Designing a minibinder for a DNA ligase D polymerase domain

The target is a DNA ligase D polymerase domain-containing protein from Actinomycetota, possibly just one domain of the full protein.

Target sequence: MRQTIKVGRRRVEVTRLDKPMFPSGETKGDLVHYYADVAEALVRHAKGRPIAMQRFPEGVGHEGFFQKQAADYYPDWVRTVTVPKRGGELEEVVLCDAPTLVYLANQAVVTPHLWLSRADHLDRPDRLIFDFDPSGGTFAEIRRAAQDCGELLREEGLEPFAMVTGSRGIHVTVPLRRRAATGFDRVRAFARQVAEEMVARDPRRLTLEARKAKRGDRILIDIMRNGYAQTAVAPYALRARDRAPVAMPLRWEELEDSRLRPDRWRMKSALERLEQDGDAWSDIRSHARPLP

The site spans strands, loops and part of a helix, and mixes charged, polar and hydrophobic side chains. The binder is a helical minibinder of 86 residues.

Starting sequence: SILDEIKELNKELKKLMAEAKKSGDLDAFEELQELVQEAQELKFEVKQAFKNGGDDSEKKLKILKKKYKQLKKKAKKFMKAYKEKN

This is the structural model for those sequences.
Amino acid sequence: MRQTIKVGRRRVEVTRLDKPMFPSGETKGDLVHYYADVAEALVRHAKGRPIAMQRFPEGVGHEGFFQKQAADYYPDWVRTVTVPKRGGELEEVVLCDAPTLVYLANQAVVTPHLWLSRADHLDRPDRLIFDFDPSGGTFAEIRRAAQDCGELLREEGLEPFAMVTGSRGIHVTVPLRRRAATGFDRVRAFARQVAEEMVARDPRRLTLEARKAKRGDRILIDIMRNGYAQTAVAPYALRARDRAPVAMPLRWEELEDSRLRPDRWRMKSALERLEQDGDAWSDIRSHARPLP
Amino acid sequence: SILDEIKELNKELKKLMAEAKKSGDLDAFEELQELVQEAQELKFEVKQAFKNGGDDSEKKLKILKKKYKQLKKKAKKFMKAYKEKN
Repeated sequence: MRQTIKVGRRRVEVTRLDKPMFPSGETKGDLVHYYADVAEALVRHAKGRPIAMQRFPEGVGHEGFFQKQAADYYPDWVRTVTVPKRGGELEEVVLCDAPTLVYLANQAVVTPHLWLSRADHLDRPDRLIFDFDPSGGTFAEIRRAAQDCGELLREEGLEPFAMVTGSRGIHVTVPLRRRAATGFDRVRAFARQVAEEMVARDPRRLTLEARKAKRGDRILIDIMRNGYAQTAVAPYALRARDRAPVAMPLRWEELEDSRLRPDRWRMKSALERLEQDGDAWSDIRSHARPLP
Repeated sequence: SILDEIKELNKELKKLMAEAKKSGDLDAFEELQELVQEAQELKFEVKQAFKNGGDDSEKKLKILKKKYKQLKKKAKKFMKAYKEKN
């Protein structure tokens, strides 16, 4: 059944809202309405960024895929940017408003993943991200690694922000002032420098070793998202996991809470938190600093 | 079939992507990641074309076979270069 919903100034066509999307029972209608309700906070952080779309047309219990190319049938009002790549070009969606986000939810995009730069200067990152995901460590150890990362970043004159991923780990995100001299190669080099110092301070728990067989129970400090055309889960996005957990921005102090879980917030509780406490990252852009 | 061919190509790409990640070869990892994503997208489109059937699906399959040929060429070229480096 086709119908429309009003999102901002636009009517967005929606279909098959009764379709099950999560093993826990959430439907495509639940997905669409969640993104409509969270759009103000999510778009604040996504605005102007090209995205990779993680889609599950048959629901999360089935195989999904990533899509970068905007489909030919997308409405004209869905903004895109031409992204050069080896052997050609892509037209990638630029997530700039709530109608676009809701349209994508109706296309079974469960999780938008954002570039670390914006469409007006694709080669000038304004974010730096450290991904602390357990391979053998506890979530308490992941929280500690994020806190230690934040301490090093502050010593370098930067301001870190934390987010639970809605999966198993924590992102430490740093807002950067955009500069022509600061491309992705320089950001990645700096990220590696910080990660190497962290490992030097705690080699028994932390590693840069990407090979699983060689790292044992140590926590990988994953800096690979700091690259041109690489992406990271959008703040407030749903994850493709049972019960539809949310990638939730934190106040830094929440890393101290031993009851924190990487998947603590779901559709309803995320919206309640936003209403009661506001967006924990509301001032992230005002803390953008030059990369040292 | 084209679907089986895409599945086999994607399987090989994922294997090499895991190897590149393990070795810390970030440039190869990123390129293989893009190829895997393209293959996954194409597999979905082919599945939908088969499911829908009819004259419109014949036209879509012709377009998708062309896209697959381009993907296959690109992927094989990259995989050959990557394996020779190893």

All structures and outcomes here are computed, and none comes from an experiment. Each step edits the template, the best design so far, and is compared with it. At first this is the starting design, which has no reliably modelled position on the target.

1. What does F44L, in the binder's helix 2, do? Prediction: binding is weaker. Leucine keeps the position hydrophobic but gives up the aromatic ring. Neither version docks reliably, so contacts cannot explain the loss, and the template stays.

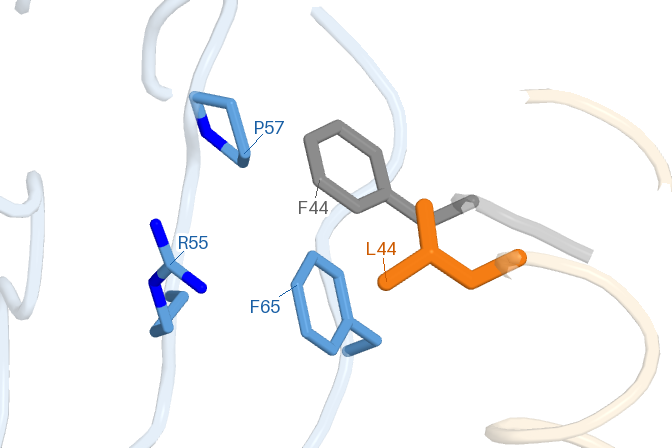
F44L near target R55, P57 and F65, with the old side chain gray, the new one orange and target residues blue. These views use one predicted model apiece and draw its polar contacts as dashes; only those that persist from model to model count as bonds in the text.

2. How does E31L, also in helix 2, fare? Prediction: binding is about the same. Trading an acid for a hydrophobic side chain leaves the binder without a settled position, and the edit is dropped.

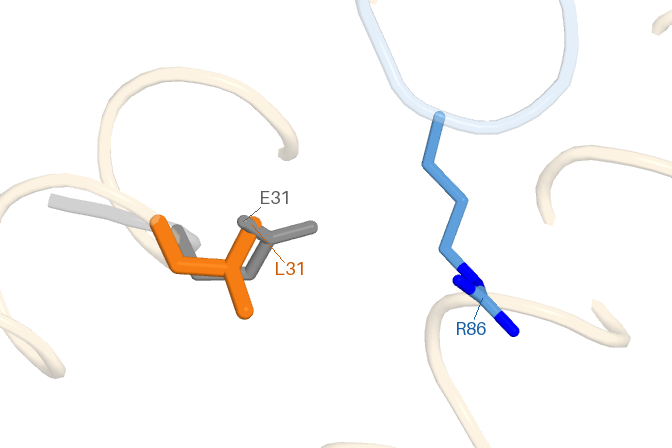
E31L near target R86.

3. What happens with Q33D/F44Y, both in helix 2? Prediction: the pair binds more weakly. One edit adds a negative charge and the other a hydroxyl. With the placement still uncertain, neither can be singled out, and neither is kept.

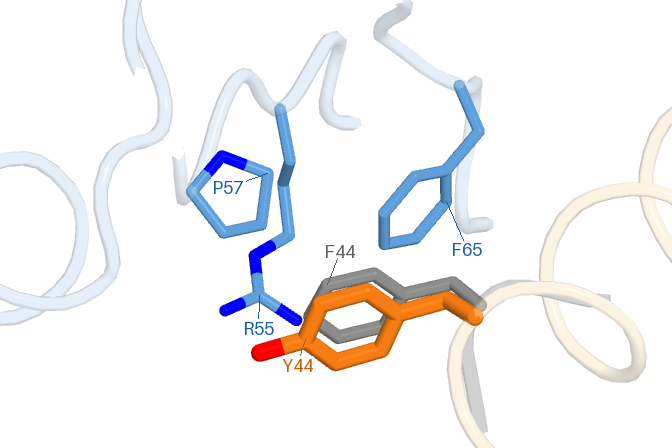
F44Y near target R55, P57 and F65.

4. What comes of E41Y in helix 2? Prediction: binding is far stronger. The binder now has a defined position, with Y41 lying against target F65 and Q67 and hydrogen bonding to Q67. A ring with a polar tip probably suits these strand residues, one aromatic and one polar, better than a charged glutamate does. This design becomes the template.

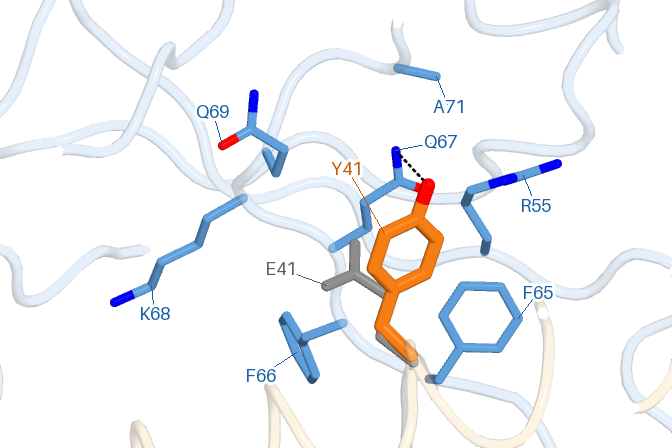
E41Y beside target F65, F66, Q67 and K68.

5. What is the effect of Y41T? Prediction: much weaker binding. Threonine still touches target Q67 but loses the hydrogen bond and the contact with F65, probably because it is too short. Binder E34 also loses its salt bridge to target K68. New contacts from binder K21, Q33 and Q40 do not make up the difference, so Y41 stays.

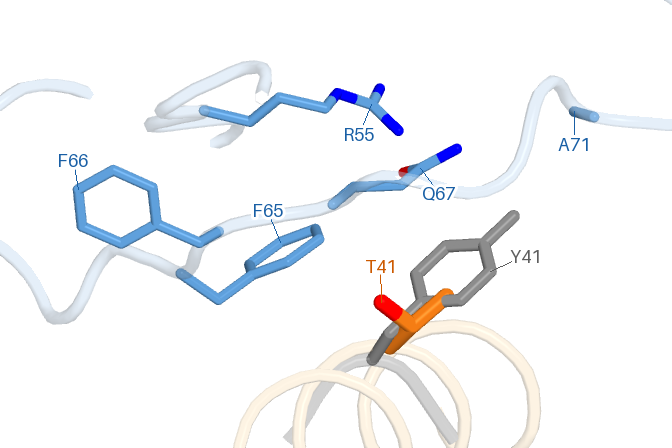
Y41T beside target F65, F66 and Q67.

6. How does E31L/Y41Q compare? Prediction: it binds far more weakly. In the template, E31 rests against target R86 and Y41 against F65 and Q67; with both replaced, the placement becomes unreliable. Step 5 makes the missing tyrosine the likelier cause, although E31L may contribute. Both edits are discarded.

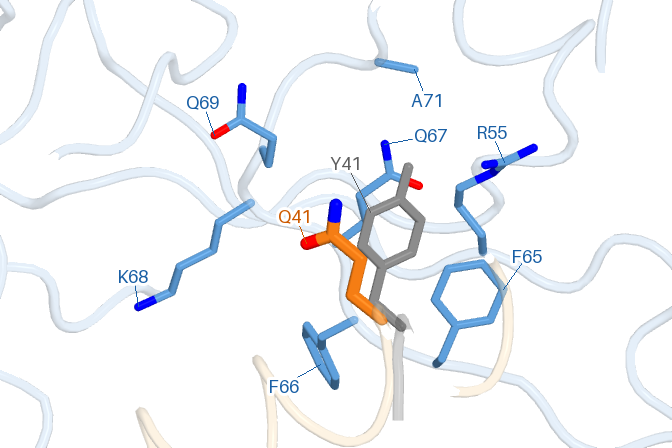
Y41Q beside target F65, Q67 and K68.

7. And Y41S alone? Prediction: binding is far weaker. Serine has a hydroxyl but no ring, and the model no longer settles on a docking position. Together with the threonine result, this suggests that target F65 and Q67 call for tyrosine's reach and flat surface. The template is unchanged.

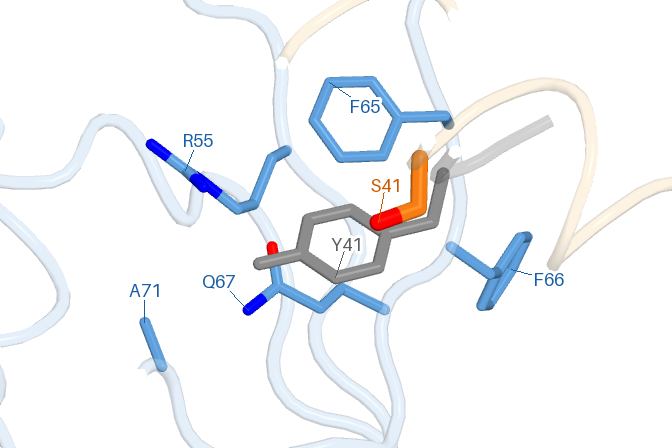
Y41S beside target F65, F66 and Q67.

8. What does K22Y/F44Y, in helices 1 and 2, bring? Prediction: stronger binding. K22 holds a positive charge close to target R211, whereas Y22 keeps the contact without the likely repulsion. Y44 sits against target P57 and F65, just as F44 does, and binder Q33 gains a hydrogen bond to target Q230. Charge relief is a plausible explanation, but the credit cannot be divided between the edits. Both enter the template.

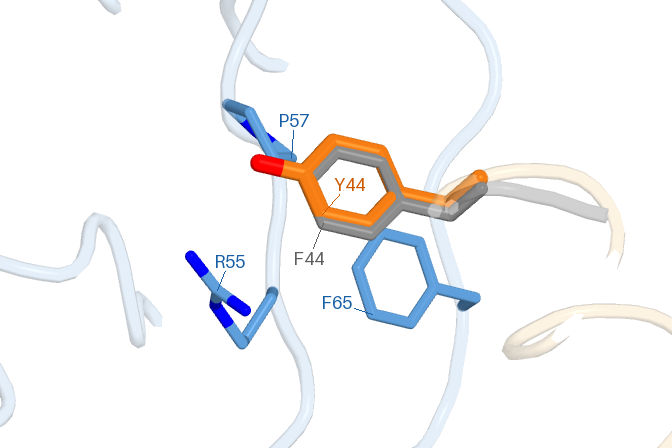
F44Y against target P57 and F65, with R55 nearby.

9. What follows from Q33T/K47R in helix 2? Prediction: binding becomes weaker. R47 forms a salt bridge with target E63, which K47 only grazes. T33, however, loses glutamine's hydrogen bond to target Q230 and makes no lasting contact. That loss may outweigh the new bridge, and the pair is set aside.

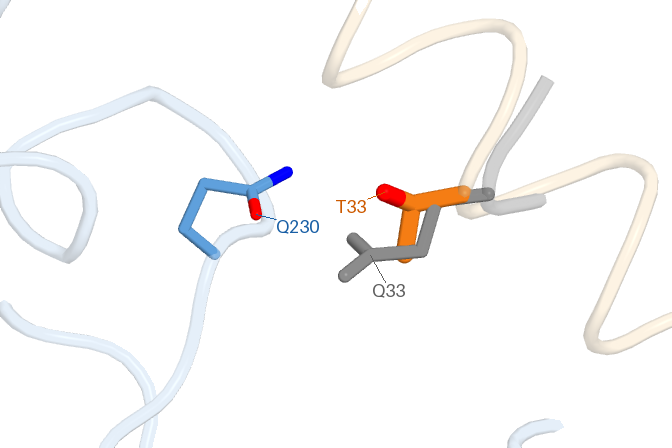
Q33T near target Q230.

10. What about Q33S by itself? Prediction: the design binds much more weakly. Like threonine, serine makes no persistent contact with the target. Glutamine's length probably lets its amide reach target Q230, and glutamine also favors a helix more than either replacement. Q33 remains.

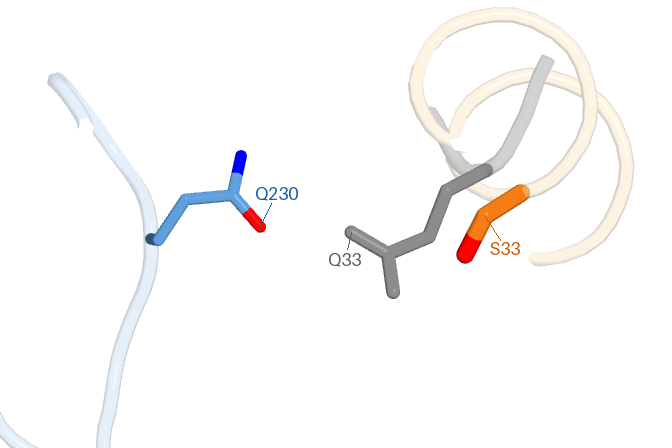
Q33S near target Q230.

11. How does Y22E in helix 1 perform? Prediction: binding is essentially unchanged. Glutamate lies against target R211 as tyrosine does, without forming a salt bridge, so the ring seems dispensable. Binder Q33 loses its hydrogen bond to target Q230 here, a hint that this bond alone does not explain step 10. The template keeps Y22.

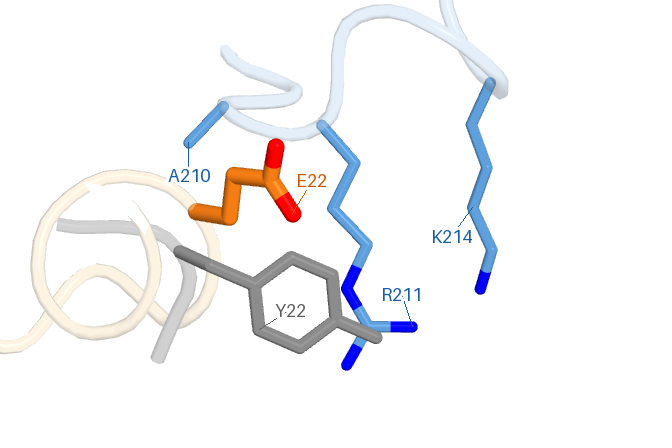
Y22E near target A210, R211 and K214.

12. What does K74L in helix 3 change? Prediction: binding is stronger. K74 places its positive charge near target K85, while neutral L74 rests against neighboring R86. Binder E38 also comes into contact with K85. Removing a lysine from beside this basic loop probably eases repulsion, and the edit is carried into the template.

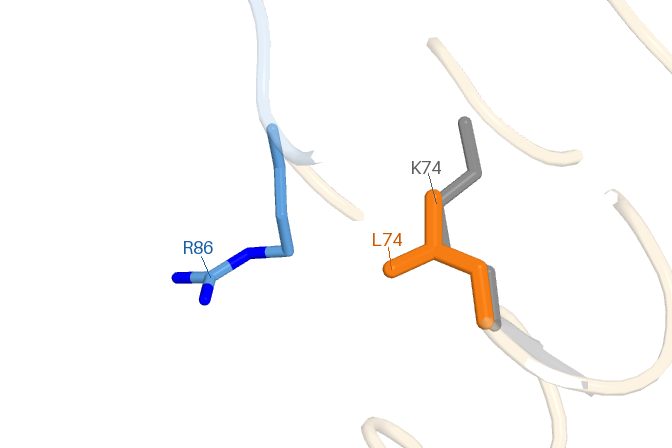
K74L beside target R86.

13. What is the result of F78A in helix 3? Prediction: binding stays about level. F78 only brushes target R86, and alanine has no lasting contact. Binder L74 shifts from R86 to target G87, E38 leaves target K85, and E34 gains a salt bridge to R86. The ring appears to add little, but the edit is not adopted.

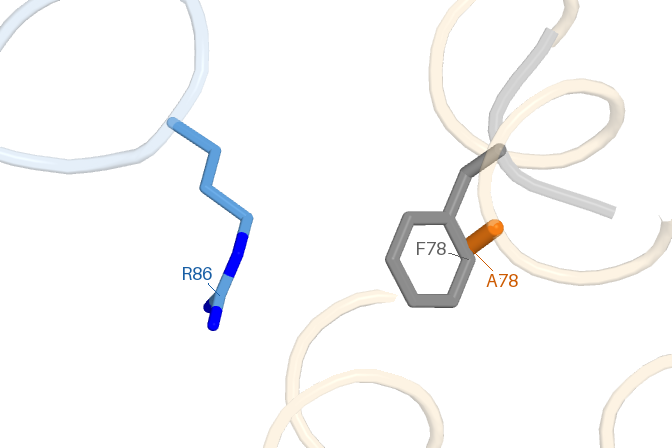
F78A near target R86.

14. How does L26A/F78A, in helices 2 and 3, turn out? Prediction: there is no real change in binding. A26 still touches target R188 and M224, as leucine does, and binder K21 gains a salt bridge to target D222. A78 again makes no lasting contact. Bulk at position 26 seems optional, and the template stands.

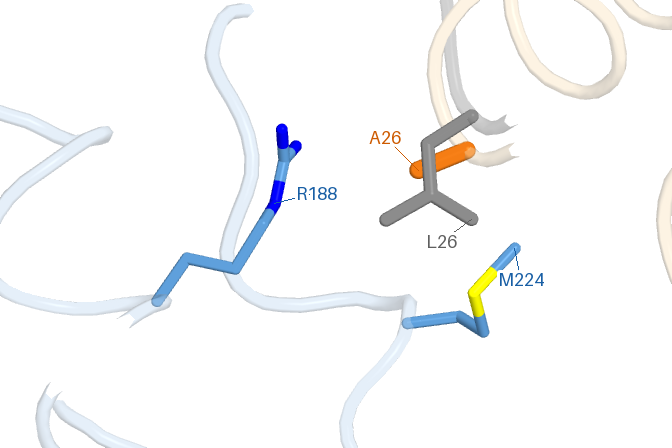
L26A against target R188 and M224.

15. What does E30D/F78A, in helices 2 and 3, do? Prediction: binding is comparable to the template's. D30 preserves glutamate's salt bridge to target R188 and contact with Q230, and adds a hydrogen bond to Q230. A78 stays clear of the target. Binder D27 approaches the like-charged target D185 and E38 loses target K85, which may offset the new bond. Neither edit is kept.

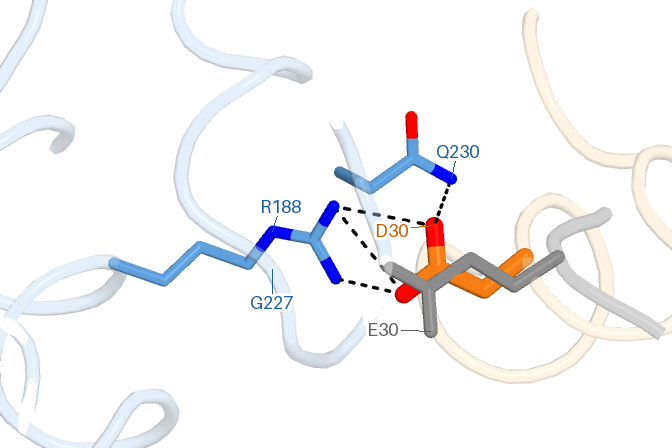
E30D near target R188, G227 and Q230.

The best design is the template from step 12, carrying K22Y/E41Y/F44Y/K74L. Its predicted binding is far stronger than the starting design's, and its interface is modelled with confidence.

Final sequence: SILDEIKELNKELKKLMAEAKYSGDLDAFEELQELVQEAQYLKYEVKQAFKNGGDDSEKKLKILKKKYKQLKKLAKKFMKAYKEKN

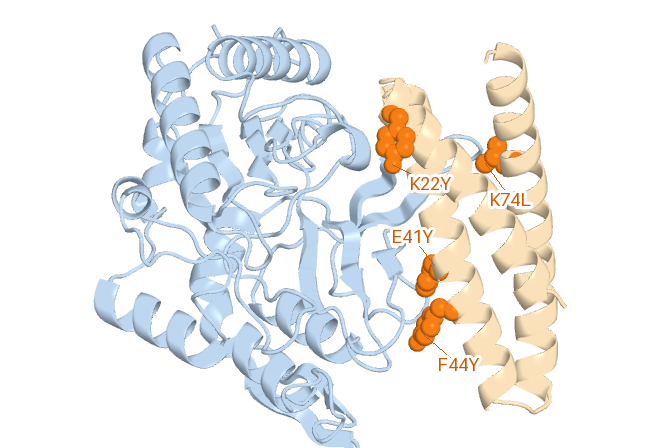
The final complex, with the target pale blue, the binder pale orange and side chains that differ from the start as orange spheres.

What does this target want from a binder? The predictions favor an interface built around helix 2. Above all, they favor tyrosine at binder position 41, covering target F65 and hydrogen bonding to Q67, and glutamine at 33, within reach of target Q230. Short polar side chains are to be avoided at both. An aromatic ring at 44 fits against target P57 and F65, though the value of its hydroxyl is unresolved.

Around these positions, the modelled interface pairs opposite charges: binder E30, E31, E34 and E38 meet target R188, R86, K68 and K85, respectively, and binder K43 meets target E63. Either acid appears to serve at 30. Binder K21, L26 and F29 gather around target M224, with alanine tolerated at 26, as it is at 78.

The predictions also favor keeping positive charge away from the target's basic loops. Leucine does better than lysine at binder position 74, near target K85 and R86. Less certainly, tyrosine or glutamate is preferable to lysine at 22, facing target R211.